# Shaping a Minibinder Around a Loop Tryptophan

A tryptophan sits on a loop of our target, a DUF4240 domain-containing protein from Actinomycetes, beside helices bearing aromatic and acidic side chains. A 93-residue minibinder is modelled against this site. All structures and binding outcomes here come from computation, and none from measurement.

Target: MTTDELGGPRLPTGEEEDRLWSLLAQAWSKAGDSREAFVKVLTELCEGMSSEELTDLDRVVERKLYDVDRADIHAVTDGSDDGFLYARGLIVASGREKYYAVLADPNAATPDDELEEMCYFFAHLHHEKYGSWPETGSGISRESCSNPEGWRSA

Starting binder: MTEEEAIDIVYREAKKFIGKDSPEIERIFRKYFSSLLRRDNLSEDMVNVAFHEFLKDLDPETREKTKRNFKEHGALEELFALLNKLREELRAQ

This is the structural model for those sequences.
Amino acid sequence: MTTDELGGPRLPTGEEEDRLWSLLAQAWSKAGDSREAFVKVLTELCEGMSSEELTDLDRVVERKLYDVDRADIHAVTDGSDDGFLYARGLIVASGREKYYAVLADPNAATPDDELEEMCYFFAHLHHEKYGSWPETGSGISRESCSNPEGWRSA
Amino acid sequence: MTEEEAIDIVYREAKKFIGKDSPEIERIFRKYFSSLLRRDNLSEDMVNVAFHEFLKDLDPETREKTKRNFKEHGALEELFALLNKLREELRAQ
């Protein structure tokens, strides 16, 4: 595959990533330990966001899901393809500290636990608000087993 | 060709793999897939996202049958190719 320097995949910036982690932390702070409340609060926090803001957040989520799409993490979390995607959703939603702990050591992941809503959250909101899907330009897929680096020996 | 004609073609092909056929299911399909025809660039991931959101609006029985049918026949890859082909045709006129 040839990706011209100007036409290559868009990667999230450090600033975009920081915005995601801050937003998730804010949502948990208001929601406490309730997943239903977390999803509701996160929705409320995003209500004023532009197409660009939602697209930037979706770009981060795409990459974070992709980067933990790994056989060793899968072995800890869930055996099904759909379940693993949703387990990765929980890893992202859990915030910066937990996310990077799992990235460094798969055993930090929580077995048998999921948060499906995180996987598509900003894409869903973008479509609800603007009638279209965000154009992140990332060139990657959220689906399990899409990251070749993560499944090379599987 | 119009966007309406394009989405009609897409739905005609997709419904071969949807577990139930009804005006409501067609409405839900059009809700999530029509905007893909207007994108500057179309990726497989966004088609996967649209499909996932489409499935979420279906009753559980139809959702599971549709998911299974699409997987067994590689229908999502075919749908992506069709969507992209029609998108390019719309852009060219």
């Amino acid at each position: 595959m040839t990706t011209d320097e100007l036409g290559g995949p868009r990667l999230p910036t450090g600033e975009e990533e920081d915005r995601l982690w801050s937003l998730l932390a804010q949502a948990w702070s208001k929601a406490g330990d309730s997943r239903e409340a977390f999803v509701k609060v996160l929705t409320e926090l995003c209500e004023g966001m532009s197409s660009e803001e939602l697209t930037d957040l979706d770009r981060v989520v795409e990459r974070k899901l992709y980067d933990v799409d790994r056989a060793d993490i899968h072995a800890v979390t869930d055996g099904s393809d759909d379940g693993f995607l949703y387990a990765r959703g929980l890893i992202v939603a859990s915030g910066r500290e937990k996310y990077y702990a799992v990235l460094a050591d798969p055993n930090a992941a929580t077995p048998d636990d999921e948060l499906e809503e995180m996987c598509y959250f900003f894409a869903h909101l973008h479509h609800e608000k603007y009638g279209s899907w965000p154009e992140t330009g990332s060139g990657i897929s959220r689906e399990s087993c899409s990251n070749p680096e993560g499944w090379r020996s599987a | 060709m119009t966007e309406e004609e394009a989405i009609d073609i897409v739905y005609r092909e997709a419904k071969k793999f949807i577990g139930k056929d009804s005006p409501e299911i067609e409405r839900i399909f059009r809700k999530y897939f029509s905007s893909l025809l207007r994108r500057d660039n179309l990726s497989e991931d966004m088609v996967n996202v649209a499909f996932h959101e489409f499935l979420k609006d279906l009753d559980p029985e139809t959702r599971e049958k549709t998911k299974r049918n699409f997987k067994e026949h590689g229908a999502l890859e075919e749908l992506f190719a069709l969507l992209n082909k029609l998108r390019e045709e719309l852009r060219a006129q």

Each round mutates the working design, the best binder so far, and is judged against it.

## Round 1: S35F and D45E

Are S35F and D45E likely to gain or lose affinity? Binder S35, on helix 2, rests against target S132. D45, on helix 3, lies near the target's acidic E62, touches S141, and holds R142 by a salt bridge and a hydrogen bond to its backbone.

Prediction: A large loss is likely.

No reliable pose emerges, and the two mutations' effects cannot be separated.

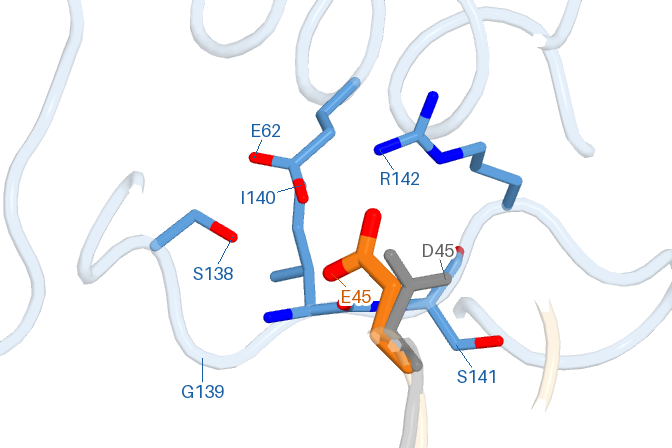
D45E near target E62, S141 and R142, with the old side chain gray, the new one orange and target residues blue. These views use one predicted model apiece and draw its polar contacts as dashes; some don't hold up in repeat predictions, and the text doesn't count them.

## Round 2: Y32H

What would you expect from Y32H? On binder helix 2, Y32 lies against target H127 and W133, with a backbone hydrogen bond to the latter.

Prediction: Expect much weaker binding.

The binder cannot be placed with confidence. Histidine's smaller, more polar ring may cover the tryptophan poorly.

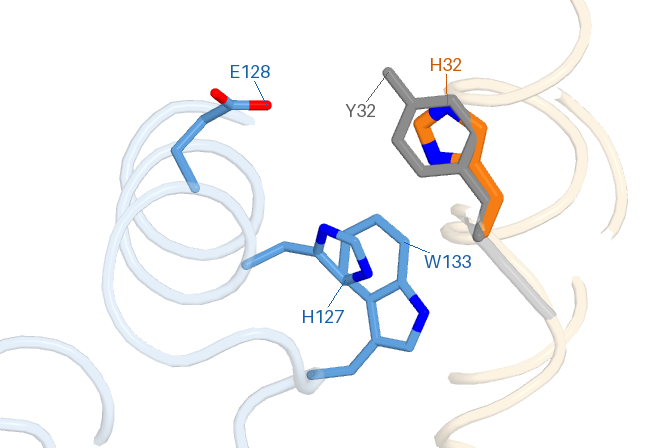
Y32H beside target H127, E128 and W133.

## Round 3: Y32T and D45G

Do Y32T and D45G make the binder stick better? They replace the ring against target H127 and W133 and the acid paired with R142.

Prediction: No, modelled binding is far worse.

The pose is uncertain. Losing either aromatic packing or the salt bridge could be responsible.

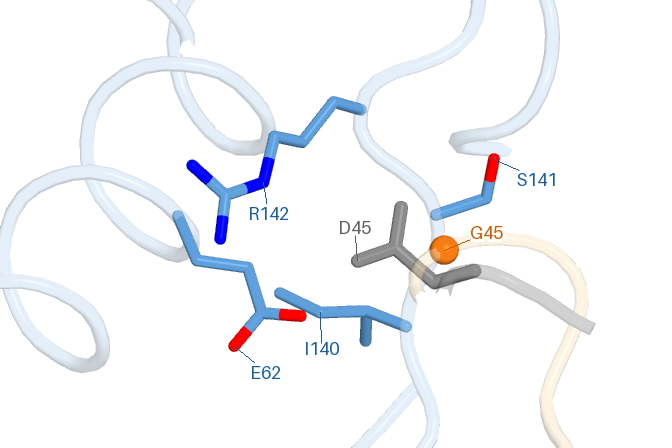
D45G near target E62, S141 and R142.

## Round 4: D45G

Can we make D45G alone without losing binding? It removes the side chain that meets target S141 and R142.

Prediction: No, binding likely drops sharply.

Even with binder Y32 intact, no dependable complex appears. Glycine cannot pair with arginine and may also loosen helix 3.

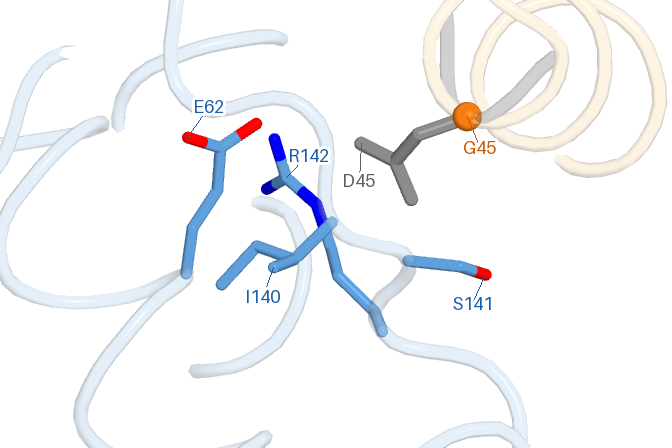
D45G with target E62, I140, S141 and R142.

## Round 5: D40K and V49T

Should D40K and V49T raise or lower affinity? Binder D40 sits in a loop near the like-charged target E135, while V49, on helix 3, touches target Y120 and W133.

Prediction: Affinity likely rises, and both mutations enter the working design.

T49 keeps valine's partners, and K40 finds no lasting contact. Binder R39 gains a salt bridge to target E135, and binder R63 engages target Y86 and E116. Relieving acid-acid repulsion plausibly helps, though neither mutation is tested alone.

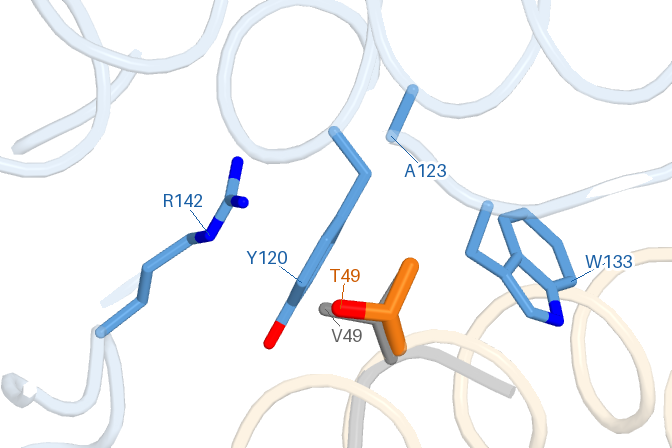
V49T among target Y120, A123, W133 and R142.

## Round 6: D45Q

What should happen with D45Q? The aspartate pairs with target R142 but also sits near the negative E62.

Prediction: Expect a steep fall in binding.

No trustworthy pose results. Glutamine can hydrogen bond but is neutral, which suggests that attraction to R142 outweighs repulsion from E62. Its extra length may also hurt.

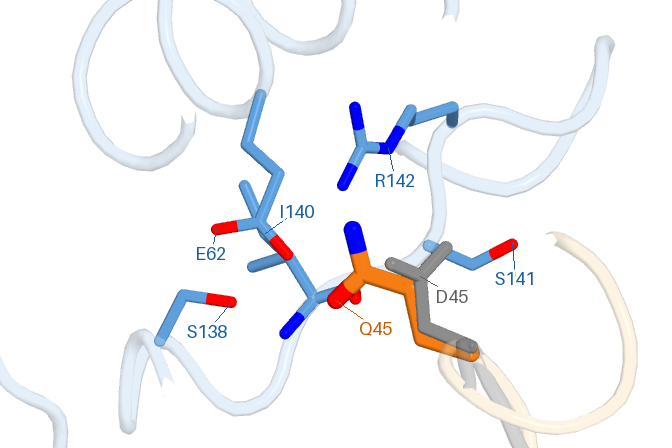
D45Q near target E62, S141 and R142.

## Round 7: R63K

Does R63K tighten binding? From binder helix 4, R63 hydrogen bonds to target Y86 and forms a salt bridge with E116.

Prediction: No, computed binding stays about level, so the working design keeps R63.

Lysine preserves the salt bridge without the hydrogen bond, implying that the bond to Y86 adds little.

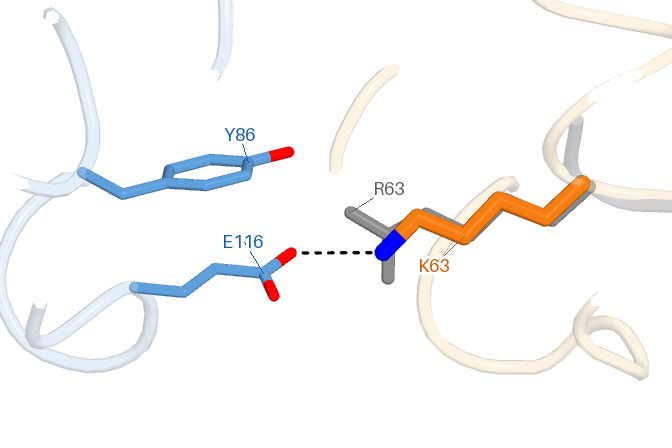
R63K beside target Y86 and E116.

## Round 8: Y32H

Is Y32H safe with K40 and T49 in place? The tyrosine still lies against target H127 and W133.

Prediction: No, binding likely falls a long way.

The binder shifts to another pose, where H32 has no consistent partner. As in round 2, tyrosine seems to help seat it.

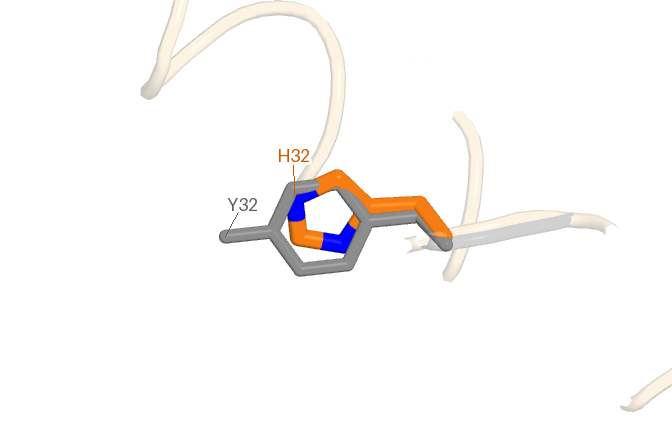
Close-up of the binder's Y32H mutation.

## Round 9: K31R and D45Y

Will K31R and D45Y gain or lose affinity? Binder K31, on helix 2, makes a backbone hydrogen bond to target H127 and a salt bridge with E128. D45 holds target R142.

Prediction: They likely lose a great deal.

The complex is too uncertain to read. Arginine conserves a charge while tyrosine replaces one with bulk, making D45Y the likelier, though unproven, cause.

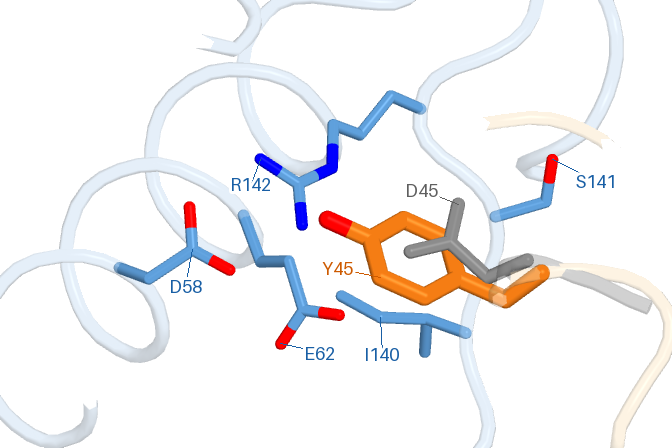
D45Y near target D58, E62 and R142.

## Round 10: K67L

What would K67L do? On binder helix 4, K67 leans on target D82 and forms a salt bridge with it.

Prediction: Expect far weaker binding.

No convincing pose is found. Leucine probably leaves the target's acid facing a greasy side chain with no compensating charge.

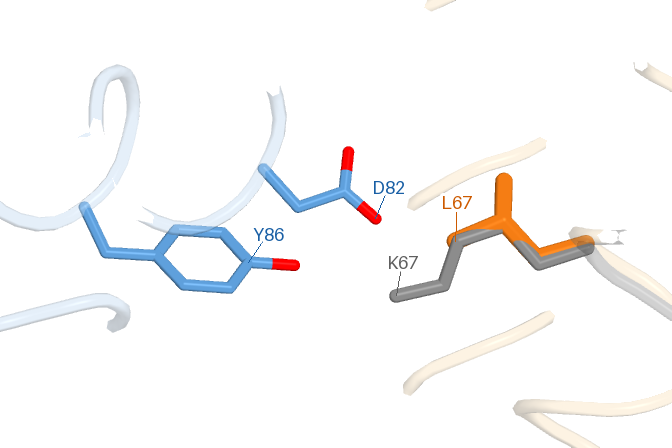
K67L beside target D82 and Y86.

## Round 11: T49L

Does T49L improve the grip? Binder T49 nestles against target Y120 and W133.

Prediction: No, modelled binding weakens, and T49 stays.

Leucine touches both rings and also reaches target A123, but binder R63 loses its hydrogen bond to target Y86. That bond seemed dispensable in round 7, so crowding by the larger side chain is a more plausible explanation.

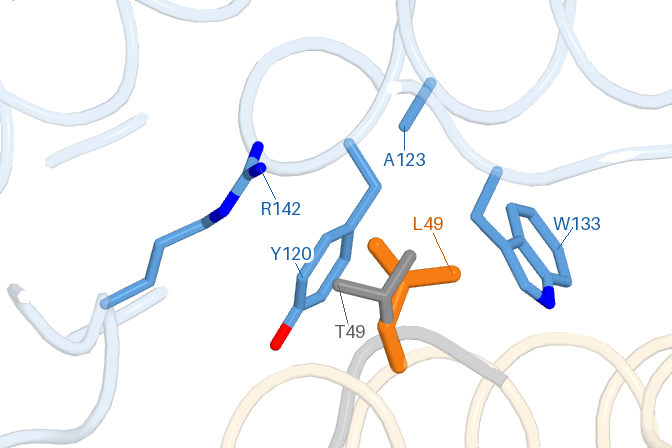
T49L among target Y120, A123 and W133.

## Round 12: K31Y and R63M

Can we order K31Y with R63M without worry? Binder K31 engages target H127 and E128, and R63 engages target Y86 and E116.

Prediction: No, a large drop in binding is likely.

The binder docks differently, with neither new residue holding a contact. Removing two positive charges may be costly against this acidic surface, but each mutation's share is unknown.

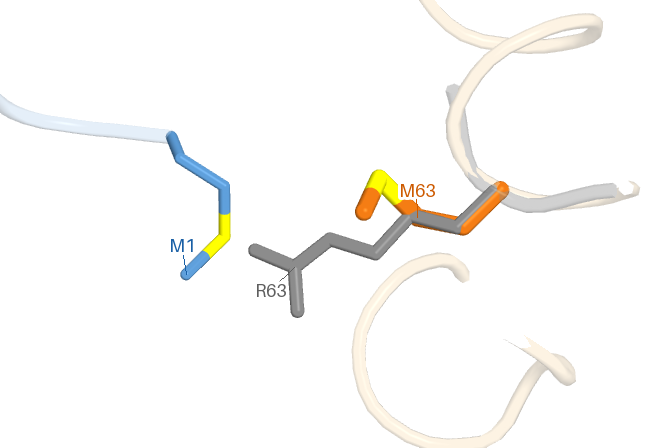
R63M with target M1.

## Round 13: K56R

Which way should K56R move affinity? On binder helix 3, K56 only grazes target E116.

Prediction: Probably far downward.

The pose changes, and R56 has no stable partner. The contacts do not explain so large an effect from a swap that preserves charge.

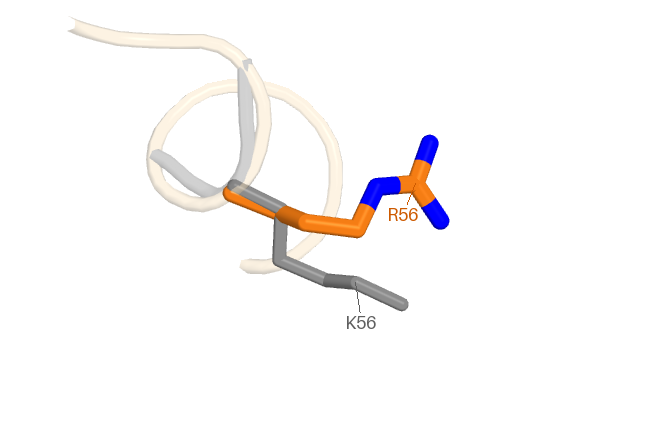
Close-up of the binder's K56R mutation.

## Round 14: S35D

What should we expect of S35D? The binder's serine rests against target S132.

Prediction: Probably stronger binding, so S35D joins the working design.

Aspartate keeps that contact and adds a hydrogen bond to the backbone of target W133. Its short carboxylate is a good acceptor for a backbone NH, which may secure the loop.

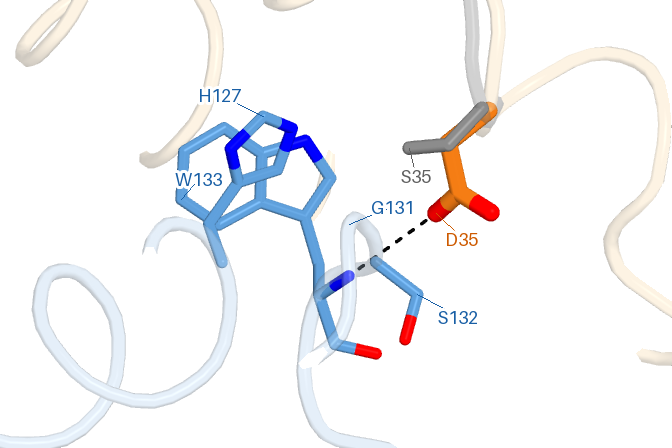
S35D beside target G131, S132 and W133.

## Round 15: D45E and E53F

Do D45E and E53F make the binder hold tighter? D45 pairs with target R142. E53, on helix 3, hydrogen bonds to target H124 and touches both it and W133.

Prediction: No, computed binding is roughly unchanged, and the working design stays.

E45 retains the salt bridge and hydrogen bonds to target S141, while F53 meets target Y120, H124 and W133. Elsewhere, binder H52 gains contact with target E116, but binder N48 leaves target E143 and binder R63 loses its partners. Gains and losses may cancel.

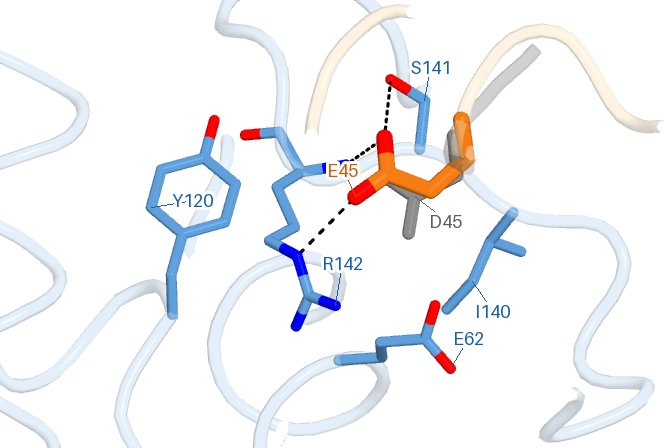
D45E near target E62, Y120, S141 and R142.

## Round 16: E53F

Can E53F go in alone without costing binding? It gives up glutamate's hydrogen bond to target H124, next to W133.

Prediction: Yes, binding should improve, and F53 is carried forward.

Phenylalanine settles against target Y120, H124 and W133, an aromatic patch that probably suits a ring better than an acid. Binder H52 now touches target Y86 and E116, and binder K56 pairs with E116. Binder R63 loses its partners, and binder K71 its salt bridge to target D81. By comparison, D45E appears to have offset this gain in round 15.

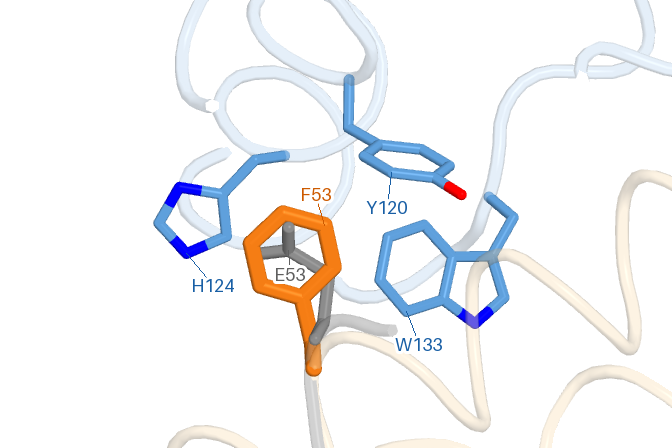
E53F among target Y120, H124 and W133.

## Round 17: R39A

Is R39A likely to gain or lose affinity? This binder loop arginine lies along target W133 and E135, hydrogen bonding to the former's backbone and forming a salt bridge with the latter.

Prediction: A gain is likely, and the working design takes A39.

Alanine only brushes target E135, but binder K40 and N41 now form backbone hydrogen bonds to it. Trimming the long side chain may let the two loops fit together more closely.

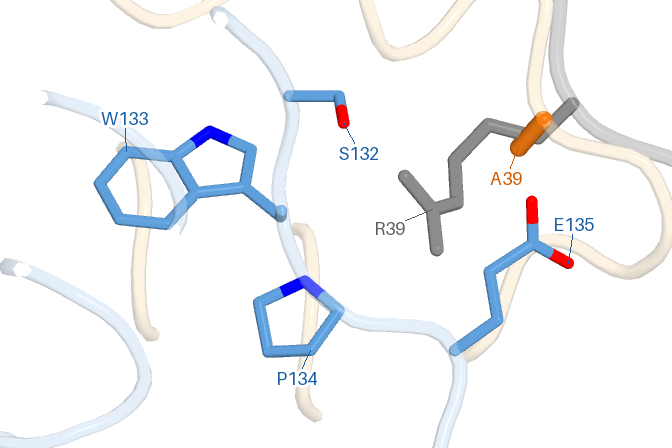
R39A beside target W133, P134 and E135.

## What this target wants

The best design carries S35D, R39A, D40K, V49T and E53F. Its interface is confidently modelled, and its predicted binding is far better than the starting binder's.

Final binder: MTEEEAIDIVYREAKKFIGKDSPEIERIFRKYFSDLLRAKNLSEDMVNTAFHFFLKDLDPETREKTKRNFKEHGALEELFALLNKLREELRAQ

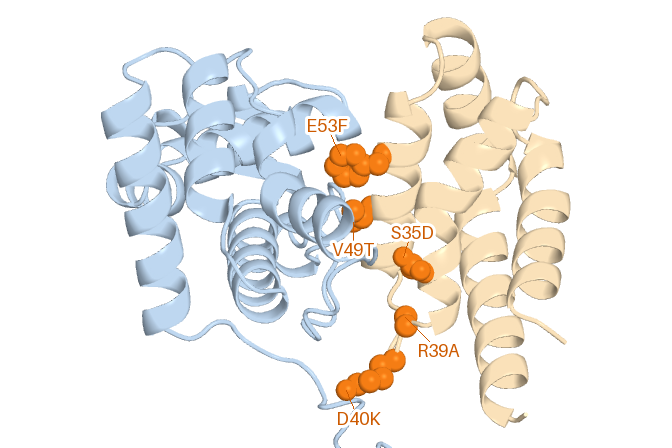
The final complex, with the target pale blue, the binder pale orange and the changed side chains as orange spheres.

The predictions favor a binder that surrounds target W133 and its aromatic neighbors. That means tyrosine at binder position 32, phenylalanine at 53 and a compact residue such as threonine at 49, supported by L36 and A50. Along the target's loop, they favor aspartate at binder position 35, alanine at 39 and possibly the absence of an acid at 40.

Around this core, they favor matched charges: binder D45 against target R142, binder K67 against target D82, and binder K56 against target E116, which binder H52 also contacts. They argue against histidine at 32, leucine at 49 or 67, arginine at 56, and neutralizing or lengthening the aspartate at 45.